The target was a cell wall hydrolase SleB domain-containing protein, or possibly one domain of it: MTTTEATLLSLAIAASCMVADKMYSKEFEYITNLKLKEEKLKEEFAINDEDKIKSYIALCKRRKNCRAVAEAIYYEARSESRIGMQGVAFTILNRAMNPTRWPNTPYSVVYYKCQFSYTCDGSRKQGFKEKDKWDLANIVAYRAINRLSSDPTNGADHYYAPHRVSKPYWAKKMRKTAKLGNHVFYKS

The starting design was a helical minibinder of 67 residues: MKYVEKLKKAKTKKELIKVIIEIAEKHDNEEALDQFTKTILNIDELTFEEVLEEMIEAAEIVDKELQ

Backbone model:
Amino acid sequence: MTTTEATLLSLAIAASCMVADKMYSKEFEYITNLKLKEEKLKEEFAINDEDKIKSYIALCKRRKNCRAVAEAIYYEARSESRIGMQGVAFTILNRAMNPTRWPNTPYSVVYYKCQFSYTCDGSRKQGFKEKDKWDLANIVAYRAINRLSSDPTNGADHYYAPHRVSKPYWAKKMRKTAKLGNHVFYKS
Amino acid sequence: MKYVEKLKKAKTKKELIKVIIEIAEKHDNEEALDQFTKTILNIDELTFEEVLEEMIEAAEIVDKELQ
Repeated sequence: MTTTEATLLSLAIAASCMVADKMYSKEFEYITNLKLKEEKLKEEFAINDEDKIKSYIALCKRRKNCRAVAEAIYYEARSESRIGMQGVAFTILNRAMNPTRWPNTPYSVVYYKCQFSYTCDGSRKQGFKEKDKWDLANIVAYRAINRLSSDPTNGADHYYAPHRVSKPYWAKKMRKTAKLGNHVFYKS
Repeated sequence: MKYVEKLKKAKTKKELIKVIIEIAEKHDNEEALDQFTKTILNIDELTFEEVLEEMIEAAEIVDKELQ
């Protein structure tokens, strides 16, 4: 083998190893990030079985009411902590339990008169690009609907985010019942 | 009986849950999904055999629709 042939072979081997190494590093990082996300979700919800968590997500996506609550959490609170998301979920459930003012299902409450603006302003066309937040929203919705979590809002049926909007007129006439993350909750 | 046979091959609750996840991702049968939800909610209080029995009953509904 000539010096030139040995050099070319060595460069080809090195290039192949670099490509393979990058591919394995990317896959390992992806798998590691998935495991870290699953561990964080288990700790956040105090659930001891990751397969149970996955079942909550799969079942919620197939159930009209659960999916609607999860969608509302995603668009209204995906940047919030779990407890803030739970507050949005229970606001919807509390409205559904008051049929004199709202429709009597979580699905119909979410889509009632554009009260959740994402249902009317075209935002839904974006889908669920933040998959980890979408998964989290489904877990929160599933737990709330199936009474695996309790109402952290003390019966609230309204909320707003002071860092995003000025205090609404209705908040001046209602009782503040909780502050969860960046959302302030009120009962009418 | 596609899903019933998958359930019968399972040896752990974990394996049973994986079959339920597959069904929930692929099928939209409300009666079966309602039963799977109830079984999952109580899964820690049920034995493996109790979970298997409840899941088989619901999976039969899905399997009959596939025929």

The site was a largely helical patch of the target, running from D51 to R63, with Y142, N146 and L148 alongside. The binder met it with its second and third helices. Every structure and outcome described here was computed, and none came from an assay. Each change was made on the incumbent, the best design up to that point.

## Design 1: I17Y

I17, on the binder's second helix, rested against target D51. Replacing it with tyrosine was predicted to diminish binding greatly. No reliable pose emerged, perhaps because the long, rigid ring needed more room than the isoleucine had occupied. The starting design remained the incumbent.

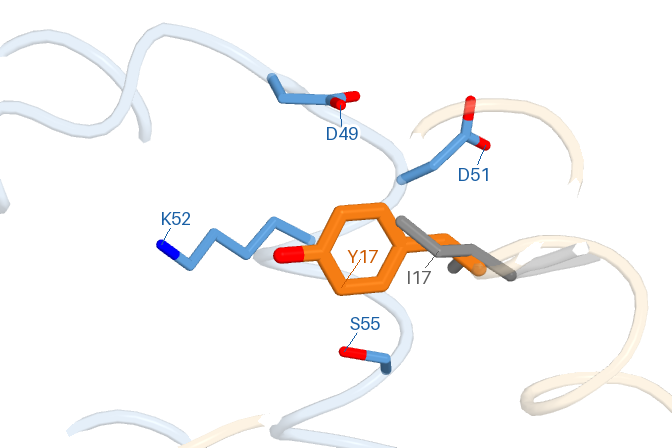
I17Y beside target D49, D51, K52 and S55, with the old side chain in gray, the new one in orange and target residues in blue. Each close-up shows one of several predicted models, with close polar atoms joined by dashes; some don't hold up in repeat predictions, and the text doesn't count them.

## Design 2: A24V

Further along that helix, A24 touched target A58 and made a backbone hydrogen bond to R62. Valine here was predicted to boost binding, and the change was carried forward.

V24 kept both contacts and added packing against target L59 and R62, so its two extra methyl groups probably filled space that alanine had left empty. The third helix adjusted too: binder I40 gained contact with target S55 and L59, while binder T37 exchanged its packing on Y142 for a hydrogen bond to R63.

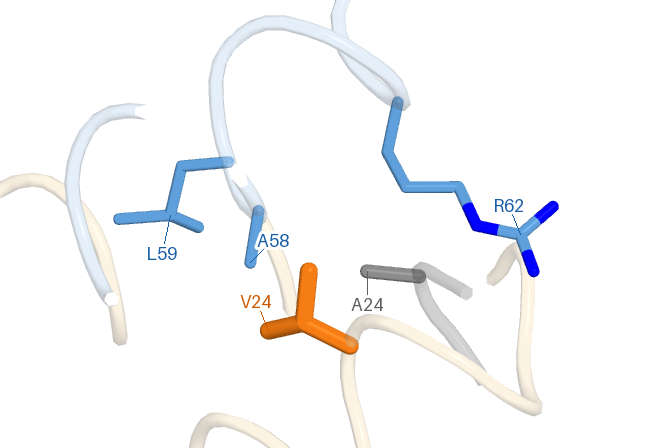
A24V with target A58, L59 and R62.

## Design 3: D44S

D44, on the binder's third helix, formed a salt bridge with target K52. With serine in its place, predicted binding diminished sharply and the binder had no convincing placement. Serine is short and neutral, and the lost charge pair may have been anchoring this end of the helix.

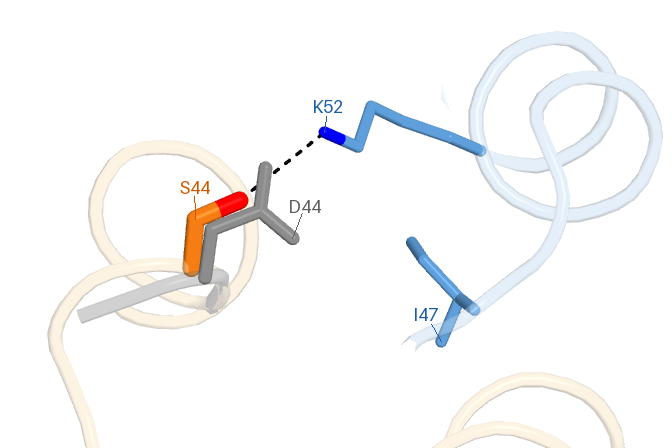
D44S near target I47 and K52.

## Design 4: T37F

In the incumbent, binder T37 was hydrogen-bonded to target R63. The change to phenylalanine was predicted to diminish binding severely, leaving the pose uncertain. A phenyl ring cannot replace the hydroxyl's hydrogen bond, and it was probably too bulky for this partly polar spot.

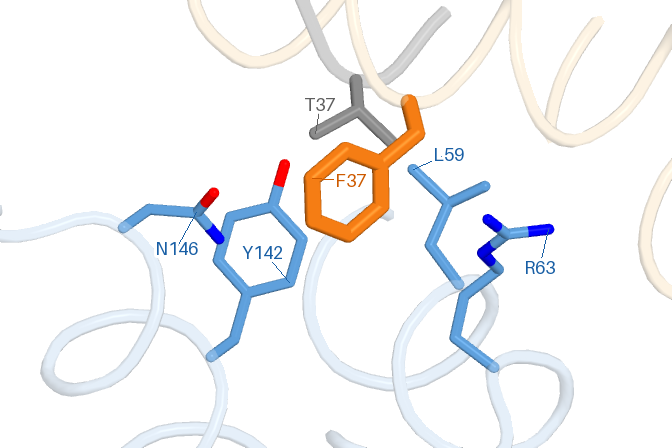
T37F among target L59, R63, Y142 and N146.

## Design 5: K13N

K13, on the binder's second helix, lay against target I47. Asparagine brought a steep drop in predicted binding, and the complex could not be modelled with confidence. Lysine's long aliphatic stem can cover a hydrophobic neighbor that asparagine may not reach. The lost positive charge, or asparagine's weaker preference for helices, could also have mattered.

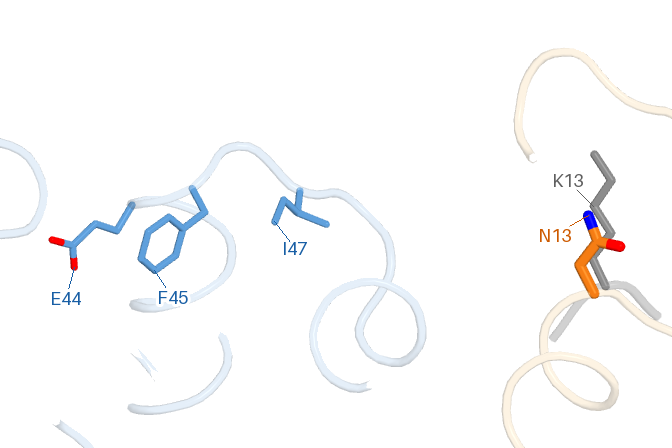
K13N near target E44, F45 and I47.

## Design 6: E30S

Binder E30, on the third helix, made a salt bridge with target R63. Serine was predicted to diminish binding by a wide margin, with no dependable pose to inspect. The likeliest explanation was that the arginine had lost an acidic partner at a stage when the interface still relied on it.

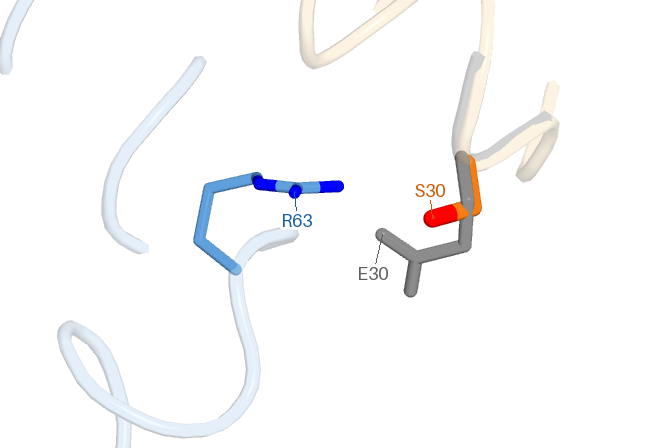
E30S with target R63.

## Design 7: T47D

T47 sat in a binder loop and had no persistent contact with the target. Changing it to aspartate was predicted to diminish binding. D47 made no lasting contact either, so the contacts did not explain the result, though repulsion from nearby target E44 was one possibility. The A24V design remained the incumbent.

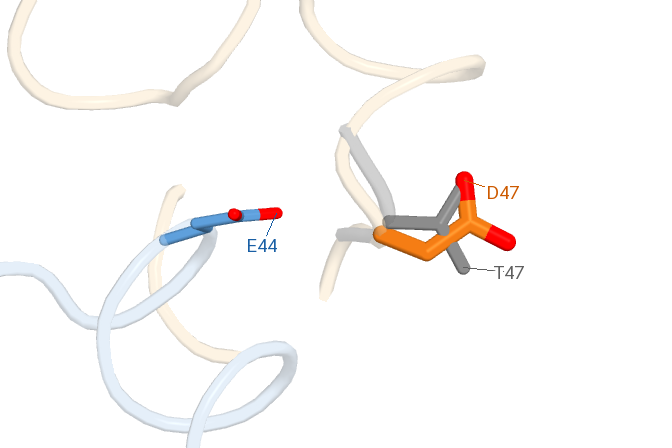
T47D with target E44.

## Design 8: V24E

Binder V24 packed against target A58, L59 and R62, with its backbone hydrogen-bonded to R62. Glutamate at this position diminished predicted binding. The binder adopted a different pose, in which E24 formed a hydrogen bond to target Y142. Burying a carboxylate against alanine and leucine is costly, which plausibly drove the rearrangement.

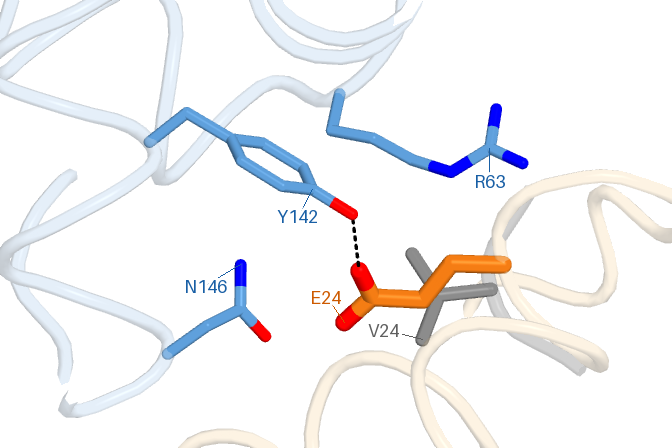
V24E with target R63, Y142 and N146, the old binder laid onto the new pose.

## Design 9: I20M

I20, on the binder's second helix, made no consistent contact with the target. Methionine was predicted to boost binding, and this design became the incumbent. M20 packed against target S55. Its longer, unbranched side chain apparently bridged a gap that isoleucine could not, with no reported loss among the other contacts.

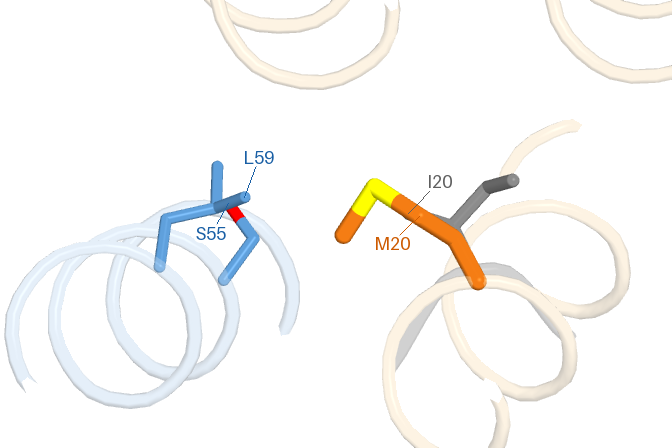
I20M beside target S55 and L59.

## Design 10: D34W

D34, on the binder's third helix, formed another salt bridge with target R63. For tryptophan, the prediction was greatly diminished binding, and the change was dropped.

W34 did pack against R63, and binder D28 gained a salt bridge with target R62, but binder I17 lost touch with target D51. An indole can lie favorably against an arginine, yet here that seemed a poor substitute for a complementary charge.

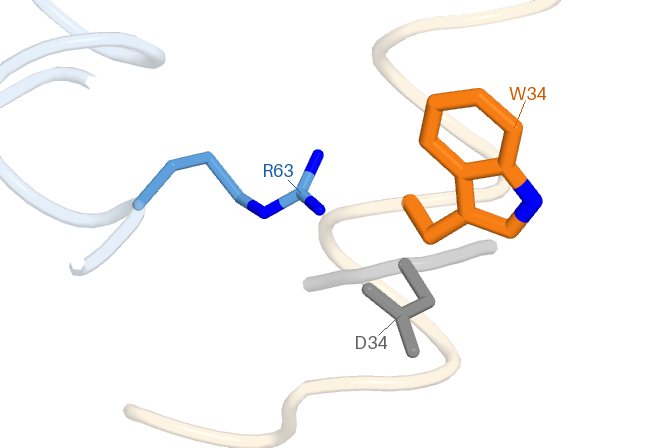
D34W with target R63.

## Design 11: A58G

The binder's own A58, on its fourth helix, had no regular contact with the target. Its replacement by glycine was predicted to boost binding, so it joined A24V and I20M in the incumbent. G58 also stayed clear of the target, and the contacts offered no explanation. Glycine usually destabilizes a helix, although removing a methyl group might have let the binder's helices settle differently.

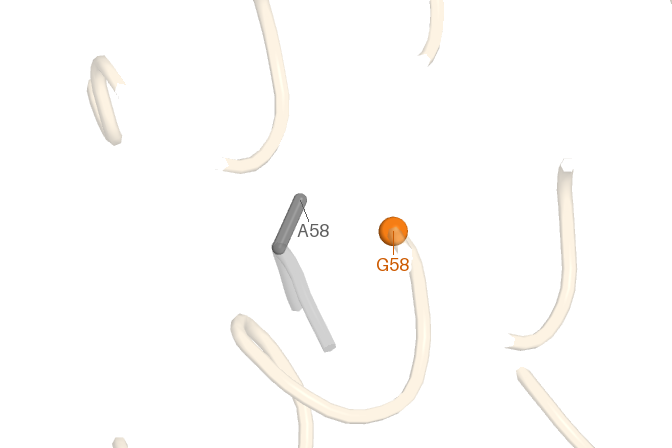
A58G in the binder, with no target residue close enough to be drawn.

## Design 12: V24M

Binder V24, still seated against target A58, L59 and R62, was next changed to methionine. Predicted binding was much diminished, and no trustworthy pose was found. Since methionine is also nonpolar, the trouble was probably its length. Taken with alanine and glutamate, it suggested a shallow hydrophobic recess of about valine's size.

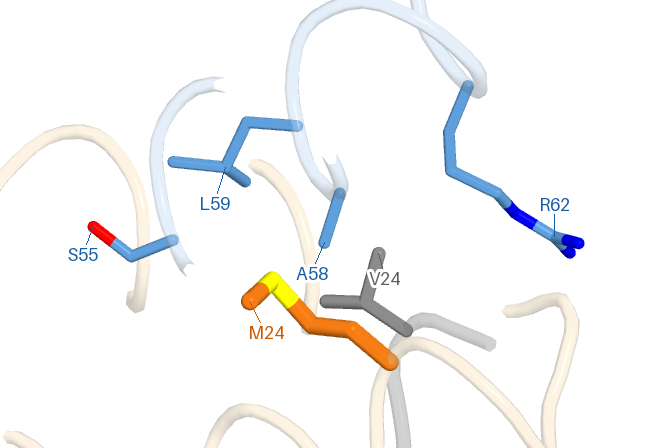
V24M among target S55, A58, L59 and R62.

## Design 13: E25R

The neighboring binder residue, E25, made a backbone hydrogen bond to target R62. Arginine here was predicted to diminish binding drastically, and the binder's placement became doubtful. A backbone bond does not require a particular side chain, but reversing the charge beside R62 could have turned a general attraction into repulsion.

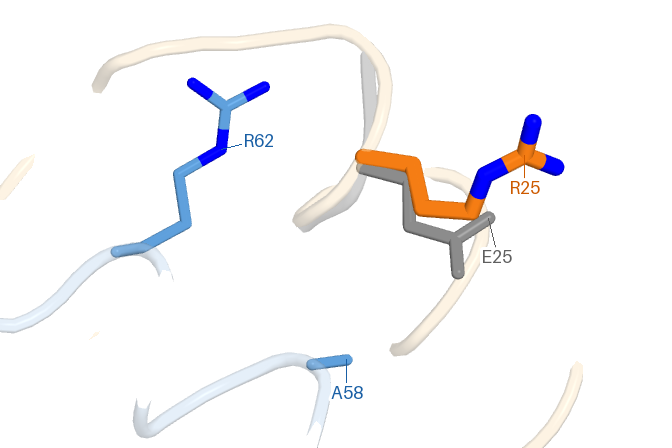
E25R near target A58 and R62, the variant laid onto the earlier design's pose.

## Design 14: I40R

I40, on the binder's third helix, nestled against target S55, Y56 and L59. A large loss of predicted binding followed the change to arginine, which yielded no credible pose. It probably forced a long, charged side chain into a mostly nonpolar part of the interface, close to the like charge of target K52.

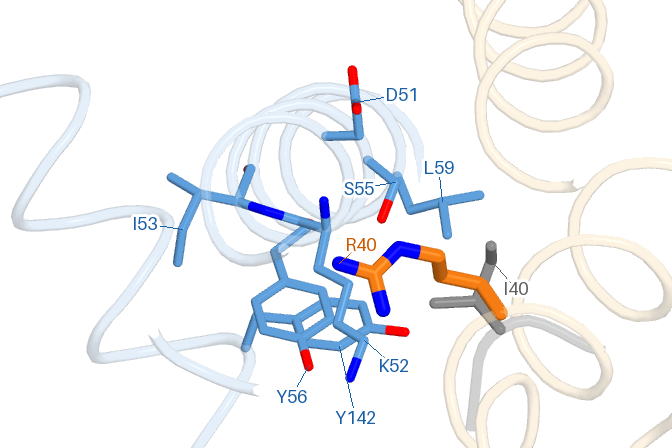
I40R among target residues including K52, S55, Y56 and L59, the variant laid onto the earlier design's pose.

## Design 15: E25F

Binder E25, with its backbone bond to target R62, was this time replaced by phenylalanine. This was predicted to diminish binding heavily, and the incumbent kept its glutamate.

F25 packed on target A58 and binder D28 paired with R62, but the backbone bond at position 25 was gone. Both arginine and phenylalanine removed an acid next to R62, which suggested that the glutamate's charge helped to hold this end of the helix in place.

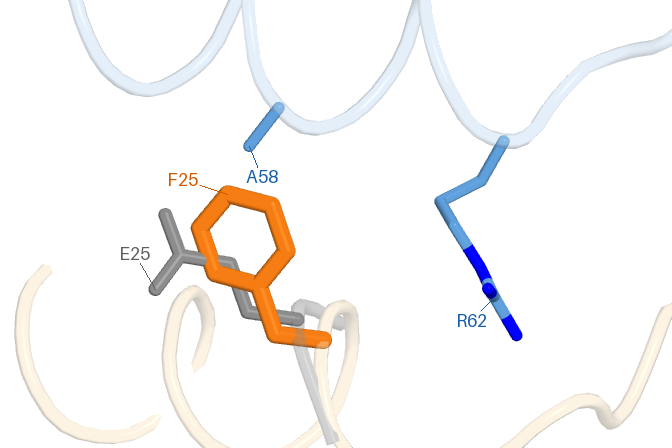
E25F with target A58 and R62.

## Design 16: T37N

Binder T37, hydrogen-bonded to target R63, was changed to asparagine. The change was predicted to boost binding and was kept.

N37 packed against target L59, R63 and Y142 and formed hydrogen bonds to Y142 and N146, while binder L41 gained contact with Y142. In exchange, the binder lost the hydrogen bond from position 37 to R63, along with E30's salt bridge and L33's packing on that arginine. A compact amide can both donate and accept hydrogen bonds, which probably suited this spot where phenylalanine's ring had not.

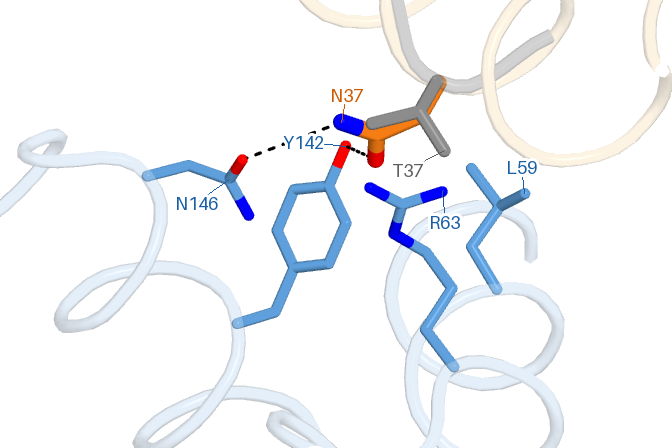
T37N among target L59, R63, Y142 and N146.

## The resulting design

The best design overall carried I20M, A24V, T37N and A58G: MKYVEKLKKAKTKKELIKVMIEIVEKHDNEEALDQFNKTILNIDELTFEEVLEEMIEGAEIVDKELQ

Together these changes were predicted to boost binding greatly over the start, and the interface was modelled with confidence.

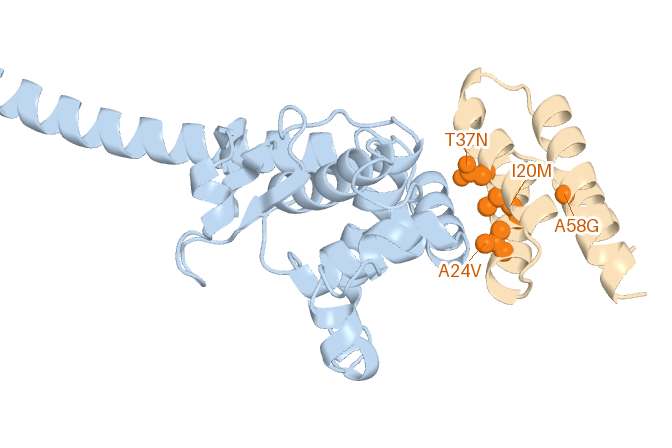
The whole final complex, with the target in pale blue, the binder in pale orange and the side chains that differ from the start as orange spheres.

## What the target wanted

The predictions favored a closely fitted nonpolar center over target S55, Y56, A58 and L59. The binder supplied it with a long, flexible methionine at 20, a compact valine at 24 and isoleucine at 40, supported by I21. Beside it, a small polar amide at 37 suited target Y142 and N146, with binder L41 packing nearby.

Around that center, the predictions favored acids near the target's basic residues: binder D44 for K52, D34 for R63 and E25 near R62. E30 was also preferred to serine, although its salt bridge did not survive in the final design. Binder K13 and I17 were best left alone, and the preferences for threonine at 47 and glycine at 58 had no explanation in the contacts.

The changes to avoid, by these predictions, were aromatic rings at binder positions 17, 25, 34 and 37, a long side chain at 24, charge at 24 or 40, and removal of the acids flanking the center.